# Side-chain swaps in a nanobody against a halobacterial cupin

The target is a cupin domain-containing protein from Halobacteria.

Target sequence: MEKVDLQEDGRGPSISPADVYNRLSKPLGTEDLAINYAELEPGGQLGMDYHRHRDQEELFVVTSGTVTFETETGEVAVGENEAIRFAPDEFQLAHNADDERATLLALGAPRGSREIQYQRNCPTCGEETLQELELNRETGVFEGICTECGEVAVEVEPS

Starting nanobody, numbered sequentially along the chain: QVQLVESGGGLVQAGGSLRLSCAASGFPVNSGNIYWYRQAPGKEREWVAAIRSSRSFIEYADSVKGRFTISRDNAKNTVYLQMNSLKPEDTAVYYCYVIYSKTYWGQGTQVTVSA

In silico complex, binder last:
Amino acid sequence: MEKVDLQEDGRGPSISPADVYNRLSKPLGTEDLAINYAELEPGGQLGMDYHRHRDQEELFVVTSGTVTFETETGEVAVGENEAIRFAPDEFQLAHNADDERATLLALGAPRGSREIQYQRNCPTCGEETLQELELNRETGVFEGICTECGEVAVEVEPS
Amino acid sequence: QVQLVESGGGLVQAGGSLRLSCAASGFPVNSGNIYWYRQAPGKEREWVAAIRSSRSFIEYADSVKGRFTISRDNAKNTVYLQMNSLKPEDTAVYYCYVIYSKTYWGQGTQVTVSA
Repeated sequence: MEKVDLQEDGRGPSISPADVYNRLSKPLGTEDLAINYAELEPGGQLGMDYHRHRDQEELFVVTSGTVTFETETGEVAVGENEAIRFAPDEFQLAHNADDERATLLALGAPRGSREIQYQRNCPTCGEETLQELELNRETGVFEGICTECGEVAVEVEPS
Repeated sequence: QVQLVESGGGLVQAGGSLRLSCAASGFPVNSGNIYWYRQAPGKEREWVAAIRSSRSFIEYADSVKGRFTISRDNAKNTVYLQMNSLKPEDTAVYYCYVIYSKTYWGQGTQVTVSA
């Protein structure tokens, strides 16, 4: 059995813009699920943009404050002791639209996600497109590749 | 590279109006998720408003709803914050913040609201 401190363990670089984003799967040794701890100050957002995991379901458990999820059917506020689930292919973006700090657990199953699509503006196309997130192993940079024109729409560095 | 330059701050009497500008360079402004934050002396930084790239989503902090309006001009590559019915408690340095390839902060513009 393995035990972690949600706030202290799993620190390191990530592409999440959250104020705290701790990846707990490795120190817990989980095999079948991903688990992350996040903190969002007011105005903070968990993902880089509106996105879906085509190969993973996600579950979010809010441990304090309120997290607002932008979904295909509108916004859903999720407060302390509440949870929300997204099936594979469902779009979401978690953000804090409240005046207080929020904390949450983000879980995903299966553990790895390799099929992530963002819906955001493609500078080349001049409109919103679906973009595939891919790791460029030569540079270590994630690339959002536009599905309409094939160009790299954005390069994202873990930080 | 990505730069954000705020302008339009100044001294204004309570009840007055100001329009802040955030001029972006190094990326198209409609490709980023753009935020206004403010920080008064001795206080923590506070979120004010957001305008997102996807779905043109706009949100405001409760303290400014109905008084402030965020907008985007893609031709000028600029985001605006229209601030109406200003109060002394709105006095702060206002920062533009963007999530694009990573996170970026502007240098800020001072807003002072006198009683």

Every structure and outcome here is computed, and none is measured.

## 1. Positions 31 and 100

Once serine 31 to asparagine and tyrosine 100 to phenylalanine are in the nanobody, predicted affinity is lower. Asn31, in CDR1, keeps the backbone hydrogen bond to target Arg120 but trades serine's bond to Asn121 for one to the Ala153 backbone and packing on Pro123. Phe100, in CDR3, still rests on target Val154. Either swap could be responsible.

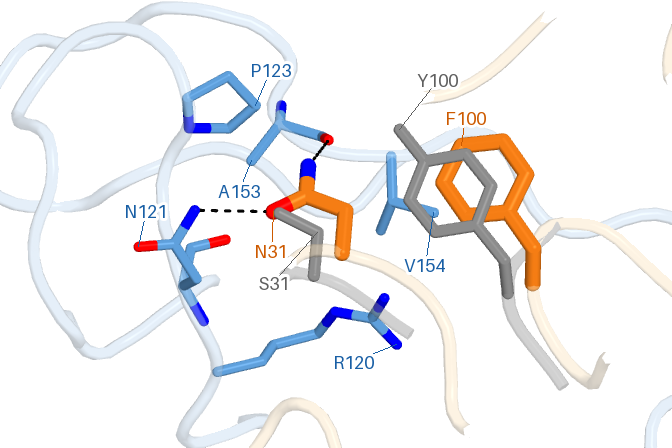
Serine 31 to asparagine and tyrosine 100 to phenylalanine by target Arg120, Asn121 and Val154, with old side chains gray, new ones orange and target residues blue. In every panel, a dashed line is a polar contact in that particular model; only those that persist from model to model count as bonds in the text.

## 2. Position 100

If we introduce tyrosine 100 to methionine alone, we see far looser predicted binding. Tyrosine packs against target Val154, whereas this mutant cannot be placed reliably. A flexible chain may be a poor substitute for a flat ring.

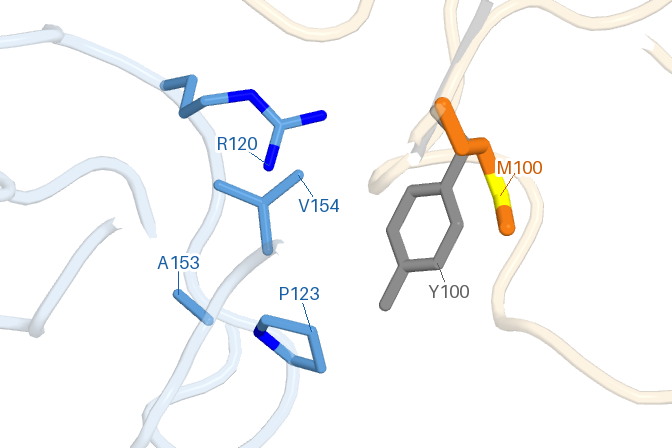
Tyrosine 100 to methionine, with target Arg120, Pro123, Ala153 and Val154.

## 3. Positions 52 and 99

When arginine 52 to lysine and isoleucine 99 to phenylalanine are modeled, the complex is greatly destabilized. Arg52, in CDR2, forms a salt bridge with target Glu70 and lies against Leu93 and His95. Ile99, in CDR3, packs on target Pro17, Gln45 and Met48. Lysine's smaller charged tip or phenylalanine's bulk could be at fault, but no dependable structure emerges.

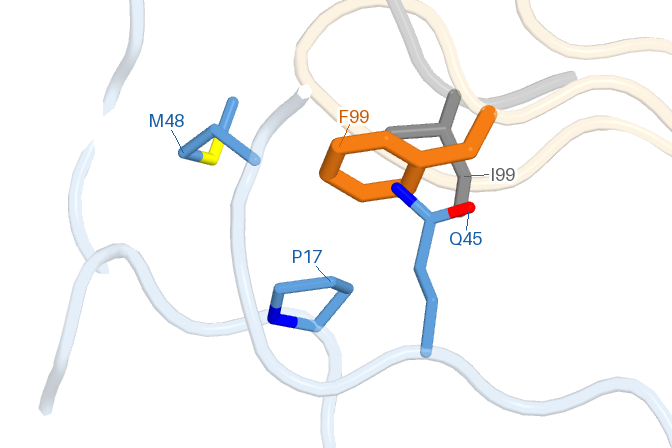
Isoleucine 99 to phenylalanine, with target Pro17, Gln45 and Met48.

## 4. Position 102

For lysine 102 to glutamate, the computed call is strongly unfavorable. This CDR3 lysine only grazes target Met48, yet the mutant's placement becomes uncertain. Repulsion between the new negative charge and nearby target Glu157 is a plausible cause.

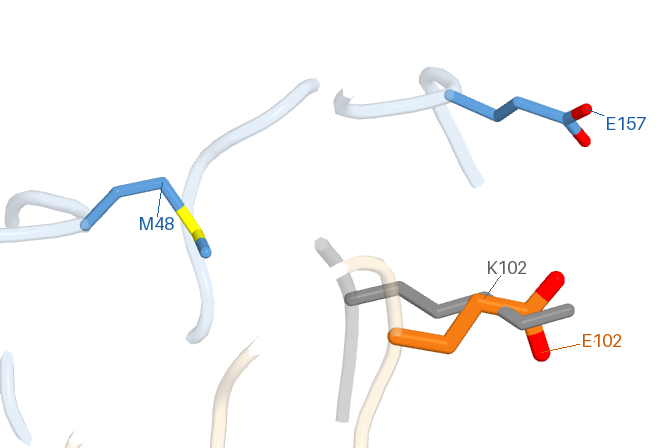
Lysine 102 to glutamate, with target Met48 and Glu157.

## 5. Positions 30 and 59

The mutant with asparagine 30 to phenylalanine and glutamate 59 to tryptophan shows essentially unchanged predicted binding. Asn30, in CDR1, hydrogen-bonds to target Asn121; Phe30 does so through its backbone and packs on Asn121, Gly126 and Glu127. In CDR2, Trp59 removes a negative charge near target Glu75 and leans on His95. Gains and losses may cancel, and the starting nanobody remains the best design so far.

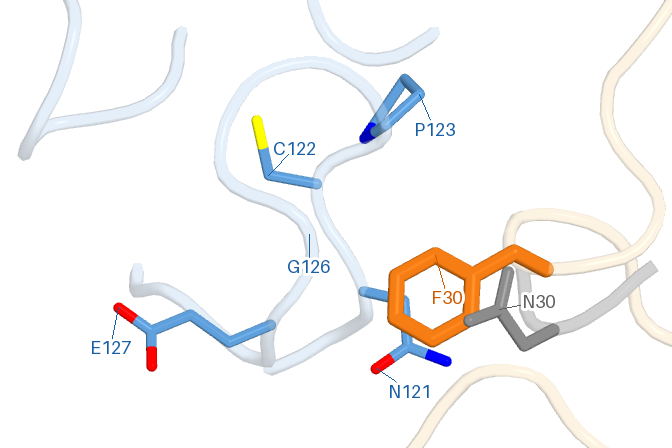
Asparagine 30 to phenylalanine, with target Asn121, Gly126 and Glu127.

## 6. Positions 30 and 52

With asparagine 30 to threonine and arginine 52 to tyrosine in place, expected affinity falls. Thr30 preserves the hydrogen bond to target Asn121. Tyr52 retains packing on target Leu93 but gives up His95 and the Glu70 salt bridge. Losing that charge pair is the likelier cause, though the swaps are not separated.

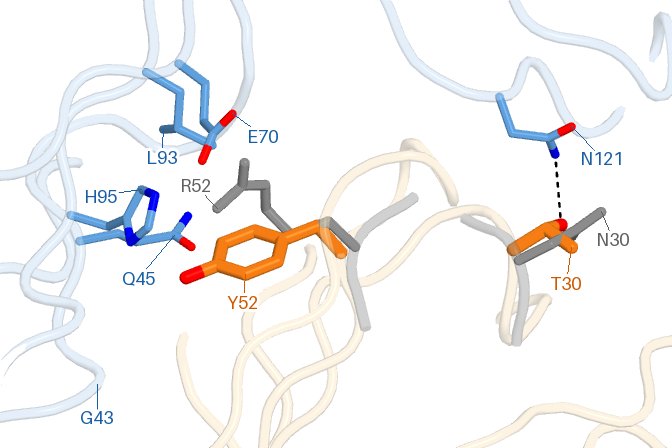
Arginine 52 to tyrosine and asparagine 30 to threonine, with target Glu70, Leu93, His95 and Asn121.

## 7. Positions 56 and 100

If we introduce serine 56 to threonine and tyrosine 100 to leucine, modeled binding is much looser. Ser56, in CDR2, only brushes target Glu128, while Tyr100 packs on Val154. The mutant yields no trustworthy complex. As with methionine, the missing ring is the suspect, although Thr56 may contribute.

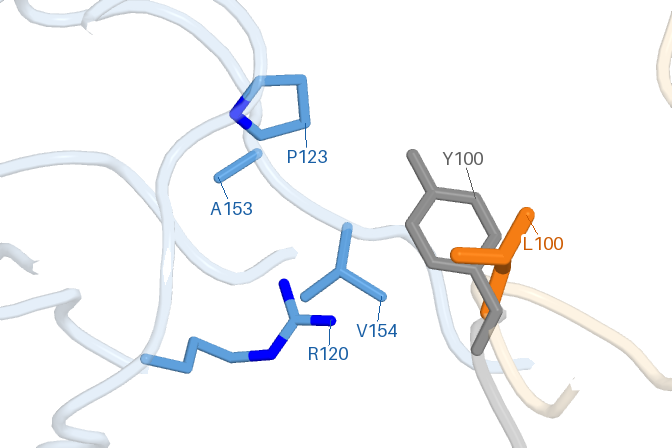
Tyrosine 100 to leucine, with target Arg120, Pro123, Ala153 and Val154.

## 8. Positions 100 and 101

Modeling tyrosine 100 to valine with serine 101 to aspartate severely destabilizes the complex. Valine removes the ring that meets target Val154. Ser101 skims target Met48 and the stretch from Val154 to Glu157, whose two glutamates could repel aspartate. The mutant's position is too uncertain to test either idea.

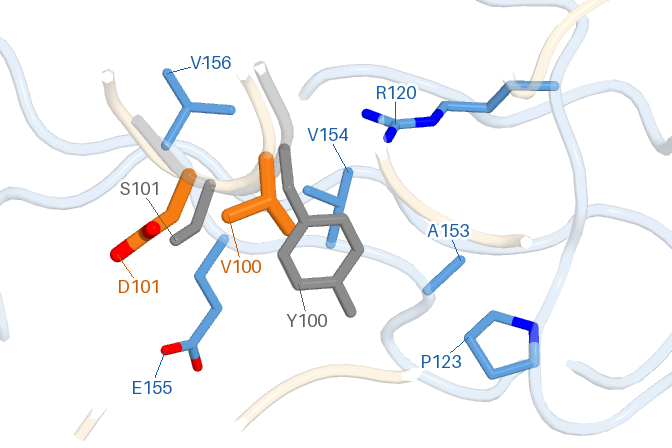
Serine 101 to aspartate and tyrosine 100 to valine, with target Arg120, Val154, Glu155 and Val156.

## 9. Positions 59 and 103

Glutamate 59 to glycine with threonine 103 to alanine is predicted to be unfavorable. Glycine removes the like charge near target Glu75, alanine loses a light CDR3 touch on target Pro17, and neither makes a lasting contact. Lost packing or a floppier backbone may outweigh any relief from repulsion.

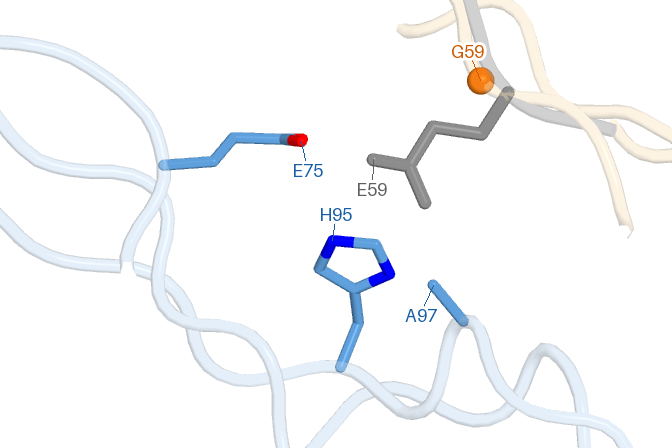
Glutamate 59 to glycine, with target Glu75, His95 and Ala97.

## 10. Positions 34 and 56

The mutant with isoleucine 34 to threonine and serine 56 to asparagine shows about the same predicted binding. Position 34, in CDR1, does not engage the target with either side chain, and Asn56 brushes target Glu128 as serine does. The interface apparently notices little, and neither swap is kept.

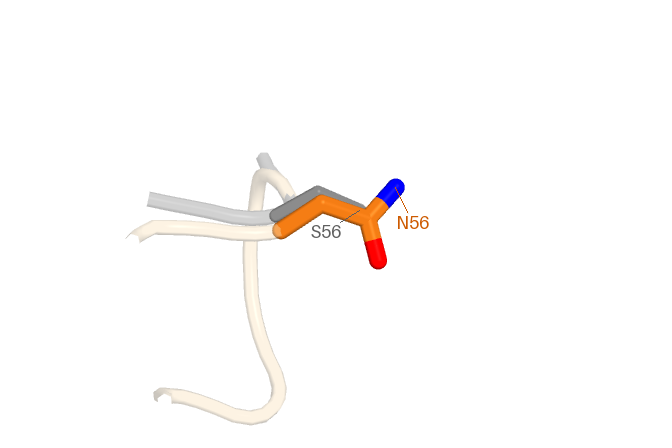
Serine 56 to asparagine, with no target residue near enough to draw.

## 11. Positions 35 and 57

Once tyrosine 35 to histidine and phenylalanine 57 to arginine are in the sequence, predicted affinity is higher. In CDR1, His35 packs on target Gly43 in place of tyrosine's hydrogen bond to Gln45, a partner that nanobody Asn33 picks up. In CDR2, Phe57 lies against target Glu70, Glu75 and His95; Arg57 keeps both glutamate contacts and forms a salt bridge with Glu75.

A positive charge should suit this acidic patch, but neither swap can claim the gain alone. Both carry forward in the best design so far.

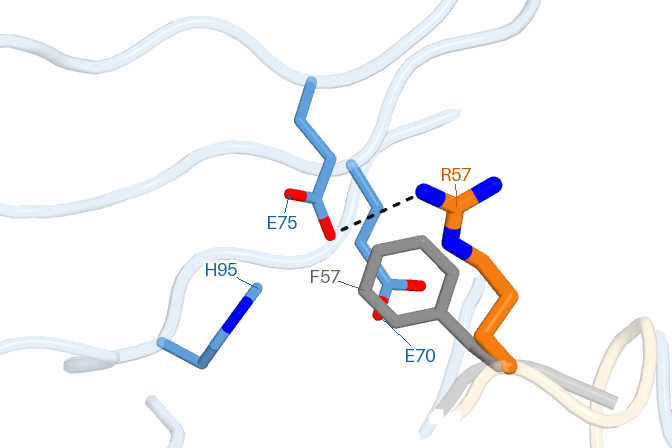
Phenylalanine 57 to arginine, with target Glu70, Glu75 and His95.

## 12. Positions 56 and 59

If we add serine 56 to tyrosine and glutamate 59 to tyrosine, predicted binding holds roughly steady. Tyr56 loses serine's faint touch on target Glu128. Glu59 now hydrogen-bonds to target His95, still close to Glu75; Tyr59 instead bonds to Glu70 and Glu75 and packs on Glu75, His95 and Ala97. Losses elsewhere, including nanobody Asn30's bond to target Asn121, may offset this. Neither swap is kept.

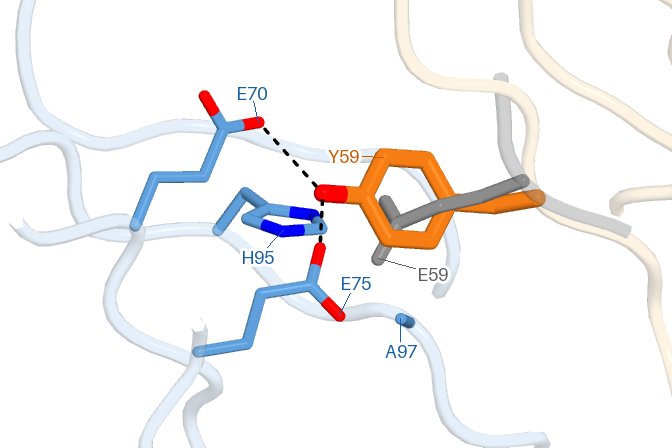
Glutamate 59 to tyrosine, with target Glu70, Glu75, His95 and Ala97.

## 13. Position 54

When serine 54 to arginine is modeled, the complex is stabilized. This CDR2 position keeps its packing on target Tyr50 but loses a hydrogen bond to the Gln119 backbone. Elsewhere, nanobody His35 gains a bond to the target's Gly43 backbone, and nanobody Arg52 one to Gln45. Arg54 forms no salt bridge, so general attraction to the acidic surroundings may be what helps. It joins His35 and Arg57 in the best design so far.

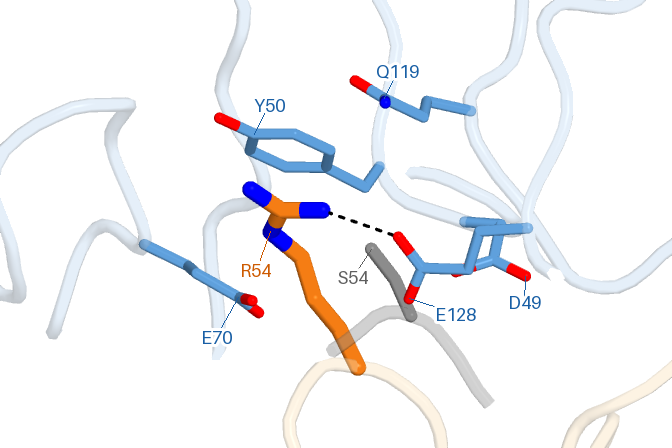
Serine 54 to arginine, with target Asp49, Tyr50, Glu70, Gln119 and Glu128.

## 14. Positions 30 and 101

For asparagine 30 to leucine with serine 101 to threonine, the computed verdict is strongly unfavorable. Leu30 packs on target Asn121, which asparagine now only grazes. Thr101 presses on target Glu155, where serine makes several light contacts. These modest changes do not explain so large a drop.

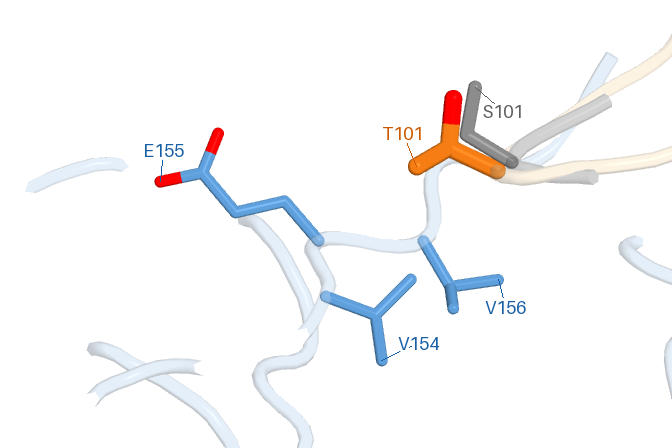
Serine 101 to threonine, with target Val154, Glu155 and Val156.

## 15. Position 54

The arginine 54 to tyrosine mutant shows reduced predicted binding. Tyrosine extends the packing from target Tyr50 to Glu70 and Gln119. However, nanobody Arg52 loses its salt bridge to target Glu70, which Arg57 takes up, and nanobody His35 loses its bond to the Gly43 backbone. Positive charge seems to matter more here than added packing, so Arg54 stays.

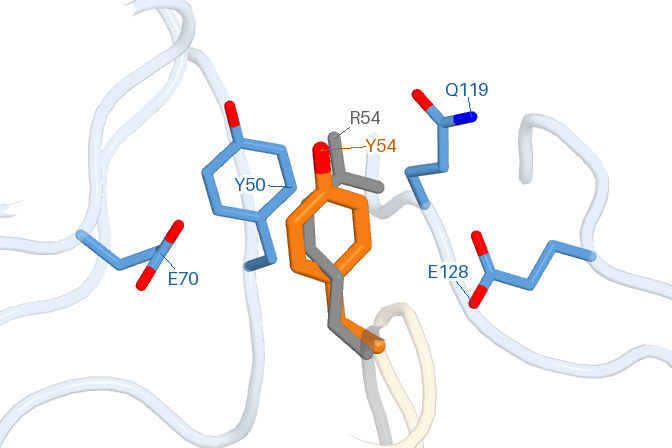
Arginine 54 to tyrosine, with target Tyr50, Glu70, Gln119 and Glu128.

## What the target wants from a binder

The best design overall is mutant 13, carrying tyrosine 35 to histidine, serine 54 to arginine and phenylalanine 57 to arginine. It is predicted to bind far better than the start, with a confidently modeled interface.

Final sequence: QVQLVESGGGLVQAGGSLRLSCAASGFPVNSGNIHWYRQAPGKEREWVAAIRSRRSRIEYADSVKGRFTISRDNAKNTVYLQMNSLKPEDTAVYYCYVIYSKTYWGQGTQVTVSA

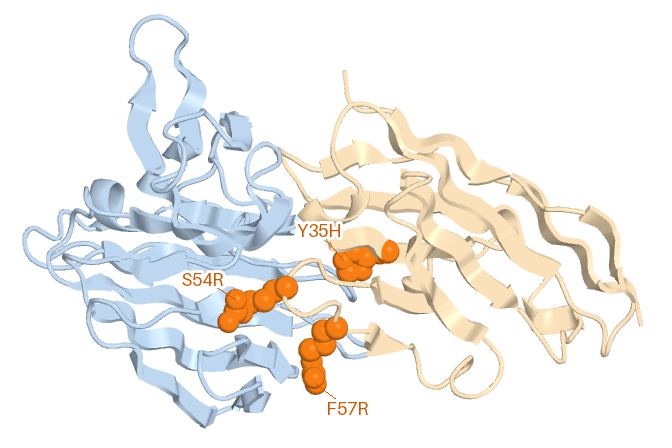
The whole final complex, with the target pale blue, the nanobody pale orange and side chains that differ from the start as orange spheres.

The predictions favor an arginine-rich CDR2 facing the target's acidic patch: Arg52 paired with Glu70, Arg57 with Glu75, and Arg54 against Tyr50. Polar nanobody residues supply hydrogen bonds, Ser31 to target Asn121, Asn33 to Gln45, and His35 and framework Tyr37 to the Gly43 and Pro42 backbone. Framework Trp47 covers that same target loop.

In CDR3, they favor keeping aliphatic Ile99 against target Pro17 and Gln45, aromatic Tyr100 against Val154, a small serine at 101, and positive Lys102, which in the final model forms a salt bridge with target Glu157.

Nanobody positions 34, 56 and 59 tolerate some paired swaps without gain. The predictions argue against replacing Arg52, removing the ring at 100, adding negative charge near the target's Glu155 and Glu157, or giving up Arg54's charge for extra packing.